# Changing a nanobody against RibT

The target is RibT from Lactobacillaceae: MLVKYKNDYEKIAMGLLSFVPDLKPLDHLQTEMALYQNDPEYLLYLWRPADSRDFAGVVGVQVSQDIILVRHISLMPSERGTHQTFMVFDELAKLYPHQKLMGTFETTPLLVKWEKQRGEEPTPPEDDPR

The starting nanobody, numbered sequentially rather than by an antibody scheme, is: EVQLVESGGGLVQPGGSLRLSCAASGFTISDYAVAWFRQAPGKEREGVSGINTGYGRTYYADSVKGRFTISSDNAKNTVYLQMNSLRPEDTAVYYCARAKPEPGGYIDLASLDYWGKGTLVTVSS

The two are predicted to dock like this:
Amino acid sequence: MLVKYKNDYEKIAMGLLSFVPDLKPLDHLQTEMALYQNDPEYLLYLWRPADSRDFAGVVGVQVSQDIILVRHISLMPSERGTHQTFMVFDELAKLYPHQKLMGTFETTPLLVKWEKQRGEEPTPPEDDPR
Amino acid sequence: EVQLVESGGGLVQPGGSLRLSCAASGFTISDYAVAWFRQAPGKEREGVSGINTGYGRTYYADSVKGRFTISSDNAKNTVYLQMNSLRPEDTAVYYCARAKPEPGGYIDLASLDYWGKGTLVTVSS
Repeated sequence: MLVKYKNDYEKIAMGLLSFVPDLKPLDHLQTEMALYQNDPEYLLYLWRPADSRDFAGVVGVQVSQDIILVRHISLMPSERGTHQTFMVFDELAKLYPHQKLMGTFETTPLLVKWEKQRGEEPTPPEDDPR
Repeated sequence: EVQLVESGGGLVQPGGSLRLSCAASGFTISDYAVAWFRQAPGKEREGVSGINTGYGRTYYADSVKGRFTISSDNAKNTVYLQMNSLRPEDTAVYYCARAKPEPGGYIDLASLDYWGKGTLVTVSS
């Protein structure tokens, strides 16, 4: 279950994001948090597994008309696995049924694997530059 | 006019090396990100490496980490891909493409707007 970030969750959200190696330094983490706090296009969701009272993951996105850019996905070490990551992407796709999930250089391989396991080939990157 | 021109492809034996160049014109590479992609026969185009020169971050696909090195020369407005320890599975047409940088030095692969024509790399005995 994805829960939209609110300021009450700042400490736990920062803790979960700090598992991303690039966000371990405090100044990098604070810069990332500022996007989610100040820019309406940048949204953060906390993930609560079924039968858990605790947040075990976080996903940061940039929202546009046609695309949801997955910037970061981070799970607690005890929840790390392809299955749990795919559950988060499934929930995110349900929240945004009219947009396509796309990624950064780092998150795209996970999204490609996710699309493949759903029994459909992922939409290939655009081959036709204008 | 924005253009990206790849060069440096060719035929090489397994274990060999090549250096690819992506010469940019019509924009300053330090204001953008540049990524290398490749497409092998019968396969989908895949990301290989990327660089956000303004932030100084580099990215590598797992299949090329430790063998490939991306770099830039801002004075020449050119991005390079040094490919070492080449394998037959590295055979592909290699393309460079321009992307918008994301805050924090990440590269948005949904923002690819200009592509080069590609350069062929063949790794064969």

All structures and effects on binding described here are computed, not measured.

## P103L

The binder's P103, in the CDR3 loop, rests against target L35 and hydrogen-bonds through its backbone to target R71. The binder bearing P103L is predicted to stick to RibT worse than the incumbent, the best design so far, which here is the starting nanobody. No reliable bound structure emerges. Proline restricts the backbone, so leucine may loosen a loop shape that presents that hydrogen bond.

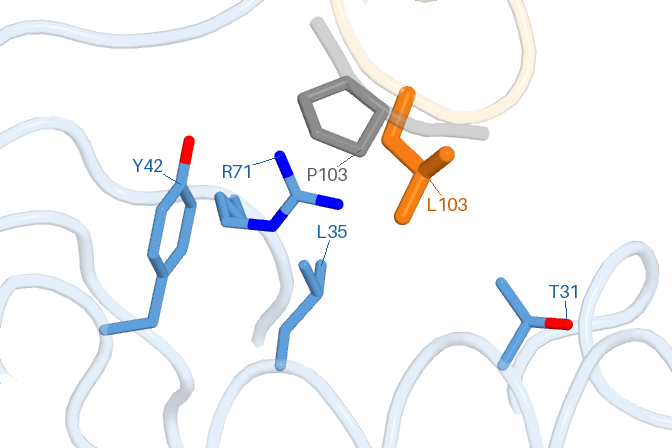
P103L overlaid on the incumbent's pose, with the old side chain gray, the new one orange, and target T31, L35, Y42 and R71 blue. Here and below, any dashes link polar atoms that lie close in one sampled model; the text follows the consensus of the predictions, so the two can differ.

## R57F+Y106P

Binder R57, in CDR2, forms a salt bridge with target D22, while Y106, in CDR3, hydrogen-bonds to the same aspartate and lies against target H72. The R57F+Y106P variant loses predicted affinity and is dropped. Its placement on RibT is uncertain. Removing both polar partners of D22 is a plausible cause, though neither change can be blamed separately.

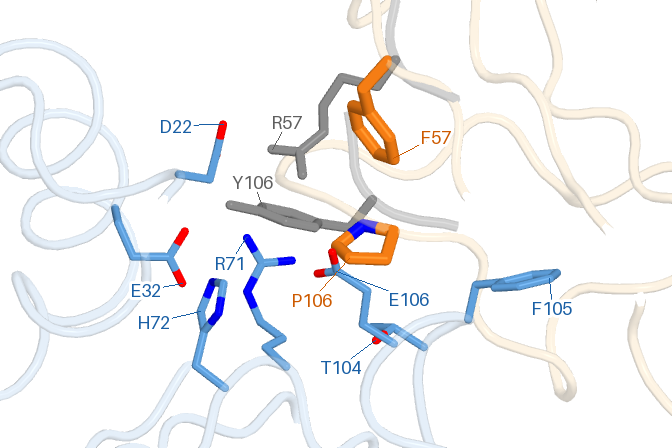
R57F+Y106P overlaid on the incumbent's pose, with target residues including D22 and H72.

## L109Q

In CDR3, L109 makes a backbone-to-backbone hydrogen bond with target G103 and nestles against target T104, F105 and T108. If the binder undergoes L109Q, its complex is expected to form less readily, so leucine stays. There is no dependable structure to inspect, but glutamine's amide probably pays for leaving water to enter a partly nonpolar site.

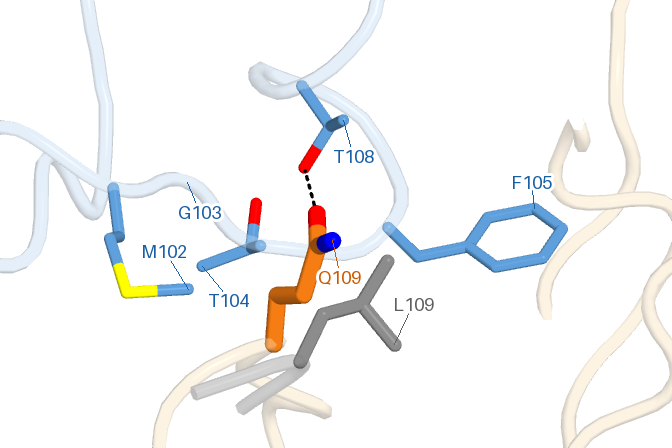
L109Q with target M102, G103, T104, F105 and T108.

## A33L

Binder A33, in CDR1, has no consistent contact with RibT. With A33L, the binder is predicted to hold the target less well than the incumbent, which stands. The mutant finds no convincing pose, and contacts do not explain the loss. The larger side chain might crowd the binder's own loops.

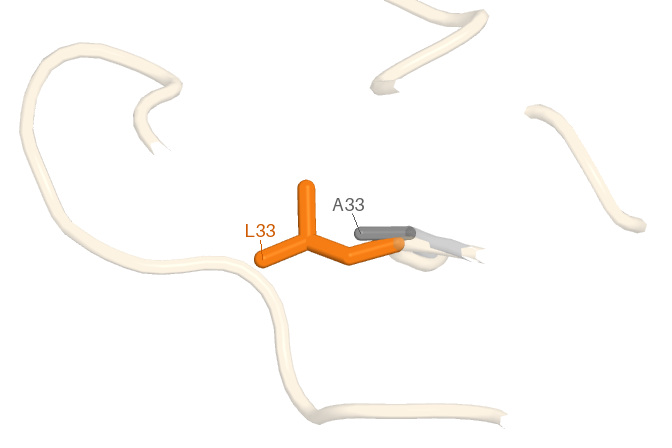
A33L overlaid on the incumbent's pose, with no target residue near enough to draw.

## G50K

G50, in CDR2, only grazes target F105. The G50K variant loses computed affinity and is set aside. Its bound arrangement is unresolved, but lysine would bring a charge close to a nonpolar ring, where shedding water is likely to be costly.

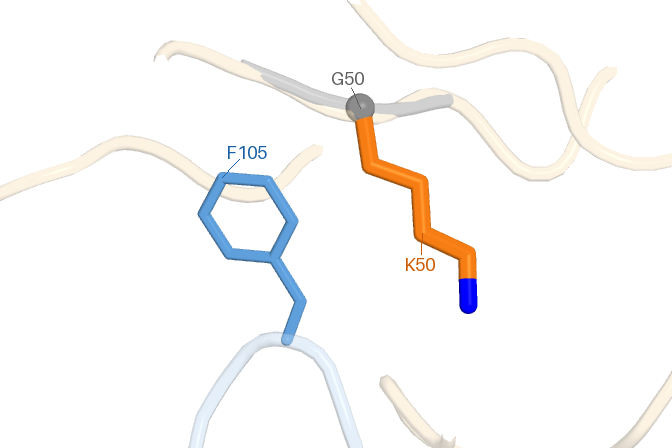
G50K overlaid on the incumbent's pose, beside target F105.

## G50E

The same binder glycine, at the edge of target F105, now becomes glutamate. With G50E, the complex is predicted to form less readily, and glycine remains. Again no trustworthy pose appears. Since both signs of charge fare poorly, the trouble may be burying any charge here.

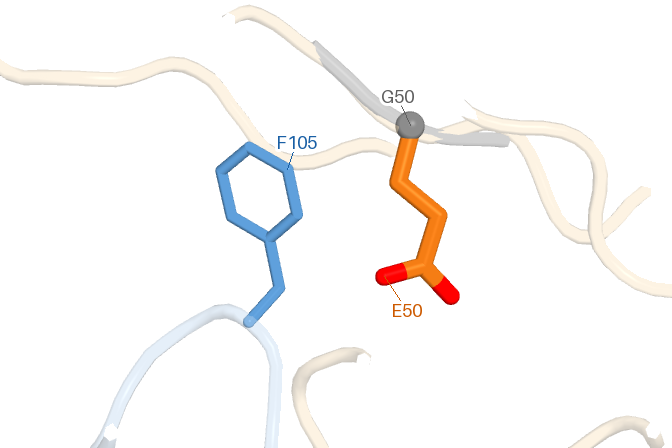
G50E overlaid on the incumbent's pose, beside target F105.

## I107Y

The backbone of I107, in CDR3, hydrogen-bonds to the backbone of target F105. The binder carrying I107Y is expected to attach more weakly than the incumbent, so the change is discarded. The mutant cannot be placed with confidence. Tyrosine has the same backbone groups, but its ring may not fit, and beta-branched isoleucine may better support the extended shape that backbone pairing needs.

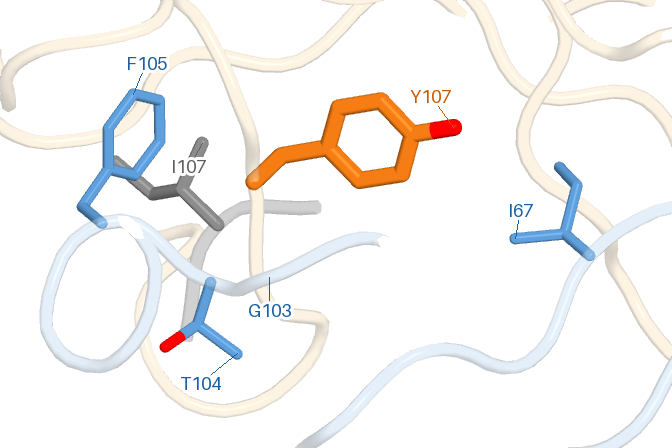
I107Y with target I67, G103, T104 and F105.

## D108A

D108, in CDR3, holds its acidic side chain against target L69. The D108A variant gains a great deal of predicted affinity and becomes the incumbent. Alanine still touches L69, while binder L109 loses its contact with target F105. No added contact accounts for the gain. More likely, alanine removes the cost of pressing a carboxylate against a hydrocarbon surface while remaining small enough to fit.

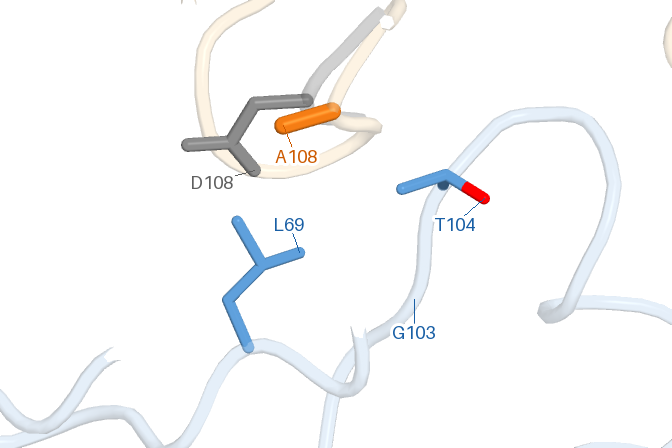
D108A with target L69, G103 and T104.

## A110P

In the new incumbent, A110 of CDR3 touches target M102. If the binder undergoes A110P, the complex is computed to form more readily, and this change is carried forward with D108A. Proline reaches target I67 and L69 as well as M102, although binder Y106 loses a contact with target R71. The ring probably covers this hydrophobic patch more fully, and it may also stiffen the loop in its bound shape.

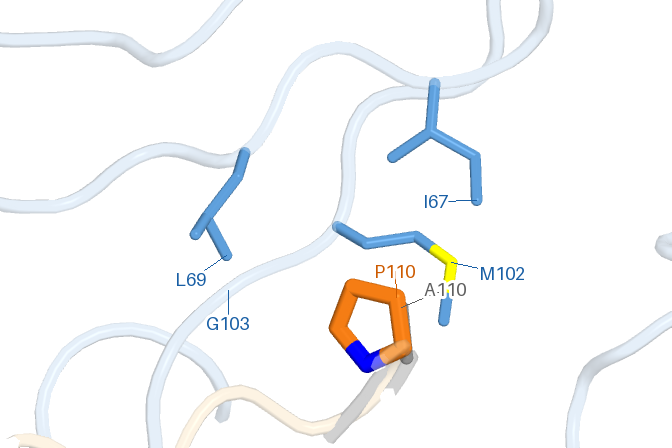
A110P with target I67, L69, M102 and G103.

## E102T+P110L

Both positions lie in CDR3: E102 only brushes target Y42, Q62, L69 and R71, while P110 covers target I67, L69 and M102. The binder bearing E102T+P110L is predicted to stick far worse than the incumbent, and neither change is kept. T102 makes no lasting contact, L110 retains I67 and M102 but not L69, and binder R57 picks up target H28. The loss could reflect the missing proline ring, the missing negative charge near R71, or both.

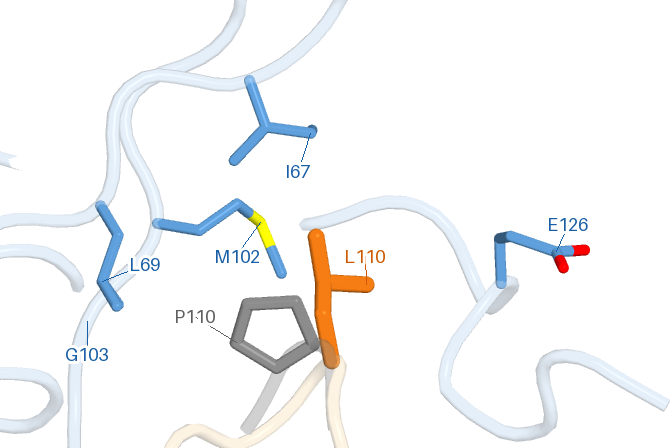
P110L with target I67, L69, M102, G103 and E126.

## A108L

Binder A108 sits against target L69, and leucine puts a larger nonpolar group there. The A108L variant suffers a large loss of predicted affinity, so alanine stays. Leucine keeps the L69 contact and adds target T104, which shows that touching more need not help. With alanine ahead of both aspartate and leucine, the space is probably tight, and extra bulk may strain the backbone pairing on either side.

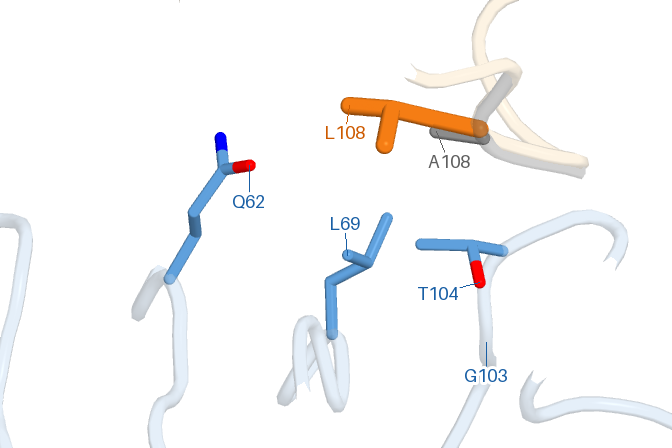
A108L with target Q62, L69, G103 and T104.

## N52V+L109I

N52, in CDR2, has no regular partner on RibT. Binder L109 pairs with the backbone of target G103 and leans on target T104 and T108. With N52V+L109I, the complex is expected to form more readily, and both changes join the incumbent.

V52 still makes no stable contact. I109 keeps the hydrogen bond and fits against target G103, T104, F105, T108 and P125. Elsewhere, binder E102 gains contact with target L69, and framework W115 with target D127. Isoleucine's branching may suit the paired backbone, but valine could be acting within the binder, so the credit belongs to the pair.

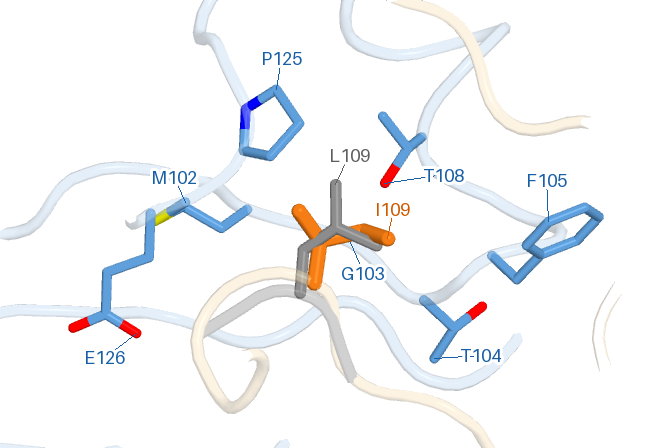
L109I with target residues including G103, T104, F105, T108 and P125.

## S111P

S111 follows the CDR3 proline at 110 and makes no persistent contact with RibT. The binder bearing S111P is predicted to hold on far more weakly than the incumbent, so serine is retained. P111 does not engage the target either, and binder P110 loses target L69. A second consecutive proline may bend the loop enough to displace its neighbor.

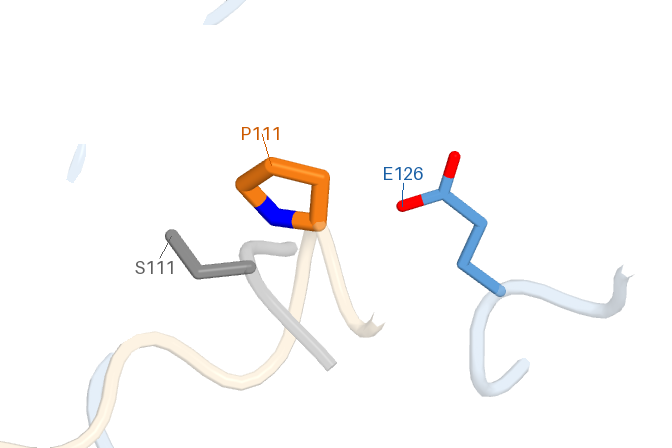
S111P with target E126.

## Y59N

Y59, in CDR2, lies against target F105 and E106. The Y59N variant roughly keeps its predicted affinity, which leaves the incumbent in place. Asparagine still touches F105 and now hydrogen-bonds to E106, while binder I109 loses its contact with F105. The new polar interaction may offset the reduced packing.

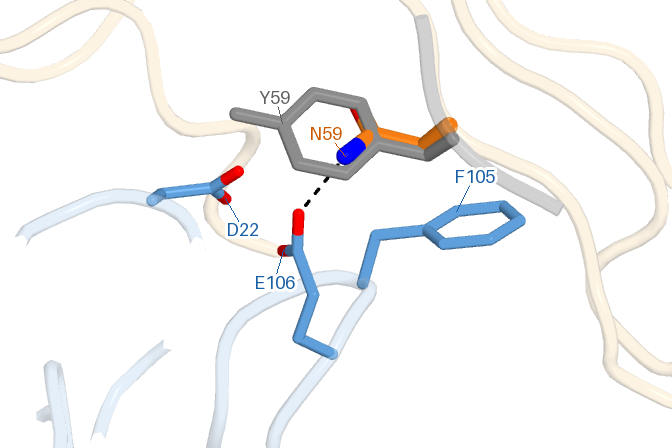
Y59N with target D22, F105 and E106.

## I109V

Binder I109 hydrogen-bonds to the backbone of target G103 and touches that residue along with target T104, F105, T108 and P125. If the binder undergoes I109V, the complex is modelled to form about as readily, and isoleucine stays. Valine keeps only the hydrogen bond, and binder W115 loses target D127. So much lost packing at no clear cost suggests that backbone pairing and a nonpolar, beta-branched side chain matter more than the individual contacts.

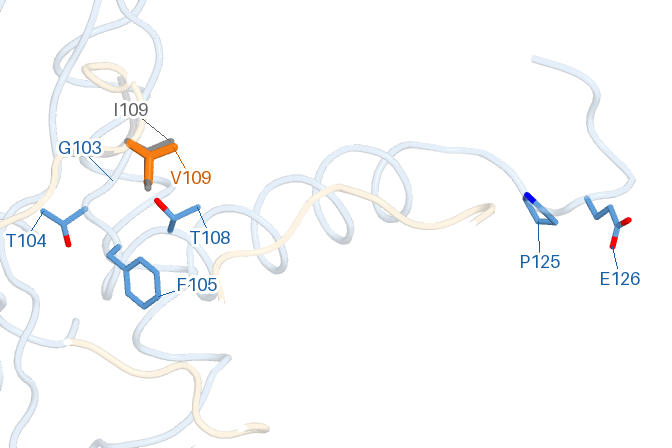
I109V with target G103, T104, F105, T108, P125 and E126.

## P103R+P110L

Binder P103 touches target L35 and Y42 and hydrogen-bonds through its backbone to target R71, while binder P110 covers target I67, L69 and M102. The binder bearing P103R+P110L is predicted to stick worse than the incumbent, so both prolines remain. R103 preserves the old contacts and adds a salt bridge to target D39, but L110 loses L69 and binder Y106 no longer rests on target D22. Lost packing or a looser loop may outweigh the salt bridge, though the two changes cannot be judged apart.

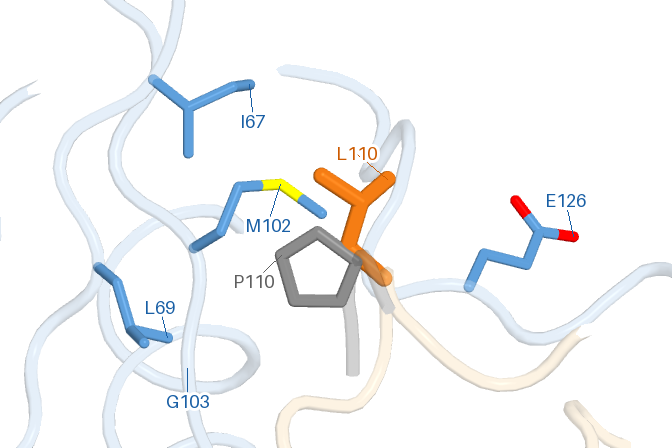
P110L with target I67, L69, M102, G103 and E126.

## G50F

Binder G50, in only glancing contact with target F105, now takes an aromatic ring. The G50F variant holds about the same computed affinity and is not adopted. The binder shifts on RibT: F50 meets target F105 and E106, binder A35 and F37 also reach F105, and binder R57 forms a salt bridge with E106. In exchange, binder P110 loses target L69 and binder W115 loses target D127.

These effects appear to cancel. Tolerance of phenylalanine suggests that charge, more than size, hurt lysine and glutamate here, although those were tried on an earlier incumbent.

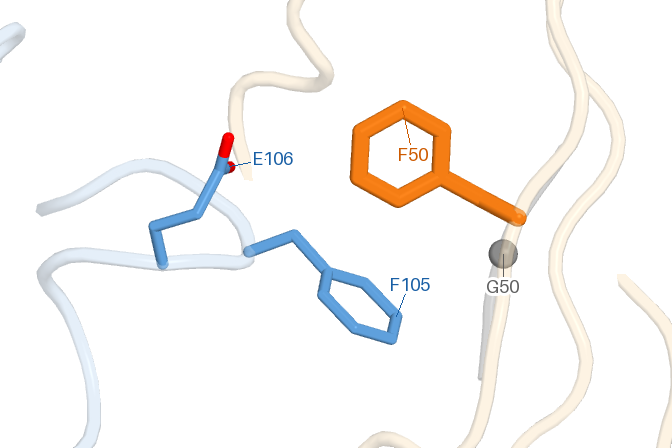
G50F with target F105 and E106.

## N52V+D108A+L109I+A110P

The best design overall carries these changes and is predicted to bind far better than the starting nanobody, with a confidently modelled interface.

Its sequence is: EVQLVESGGGLVQPGGSLRLSCAASGFTISDYAVAWFRQAPGKEREGVSGIVTGYGRTYYADSVKGRFTISSDNAKNTVYLQMNSLRPEDTAVYYCARAKPEPGGYIAIPSLDYWGKGTLVTVSS

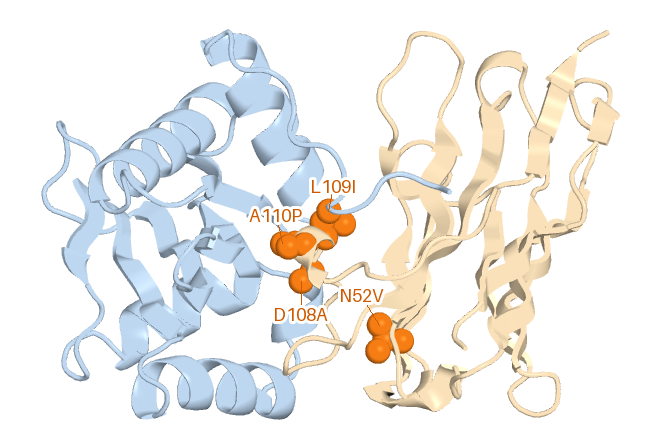
The final complex, with RibT pale blue, the binder pale orange, and the side chains of N52V+D108A+L109I+A110P as orange spheres.

## What RibT wants from a binder

The predictions favor a CDR3 that pairs backbone to backbone with RibT, through binder 107 to target F105 and binder 109 to target G103. Isoleucine is preferred over tyrosine at 107, and isoleucine or valine suits 109. Beside this pairing, the target's hydrophobic I67, L69 and M102 favor compact nonpolar partners: alanine at binder 108, the clearest single gain, and proline at 110. Binder V52 is retained, but its own contribution is unknown.

Around this core, the final model has binder P103 against target L35 and Y42, and binder Y106 against target D22 and H72. Salt bridges link binder E102 to target R71 and binder R57 to target D22. Binder 59 accepts tyrosine or asparagine beside target F105 and E106. The framework also takes part, with E44 pairing with target K116, and R45, Y95 and W115 meeting the target's D127 to P129 stretch, although no mutant tests these positions.

The predictions disfavor charge at binder 50, aspartate or leucine at 108, glutamine at 109, and leucine at 103. They also disfavor the paired changes that remove P110 or that replace R57 and Y106 together. Leucine at 33 and proline at 111 are costly even though the residues they replace make no steady contact with RibT, so preserving the shape of the loops appears to matter alongside matching the target's chemistry.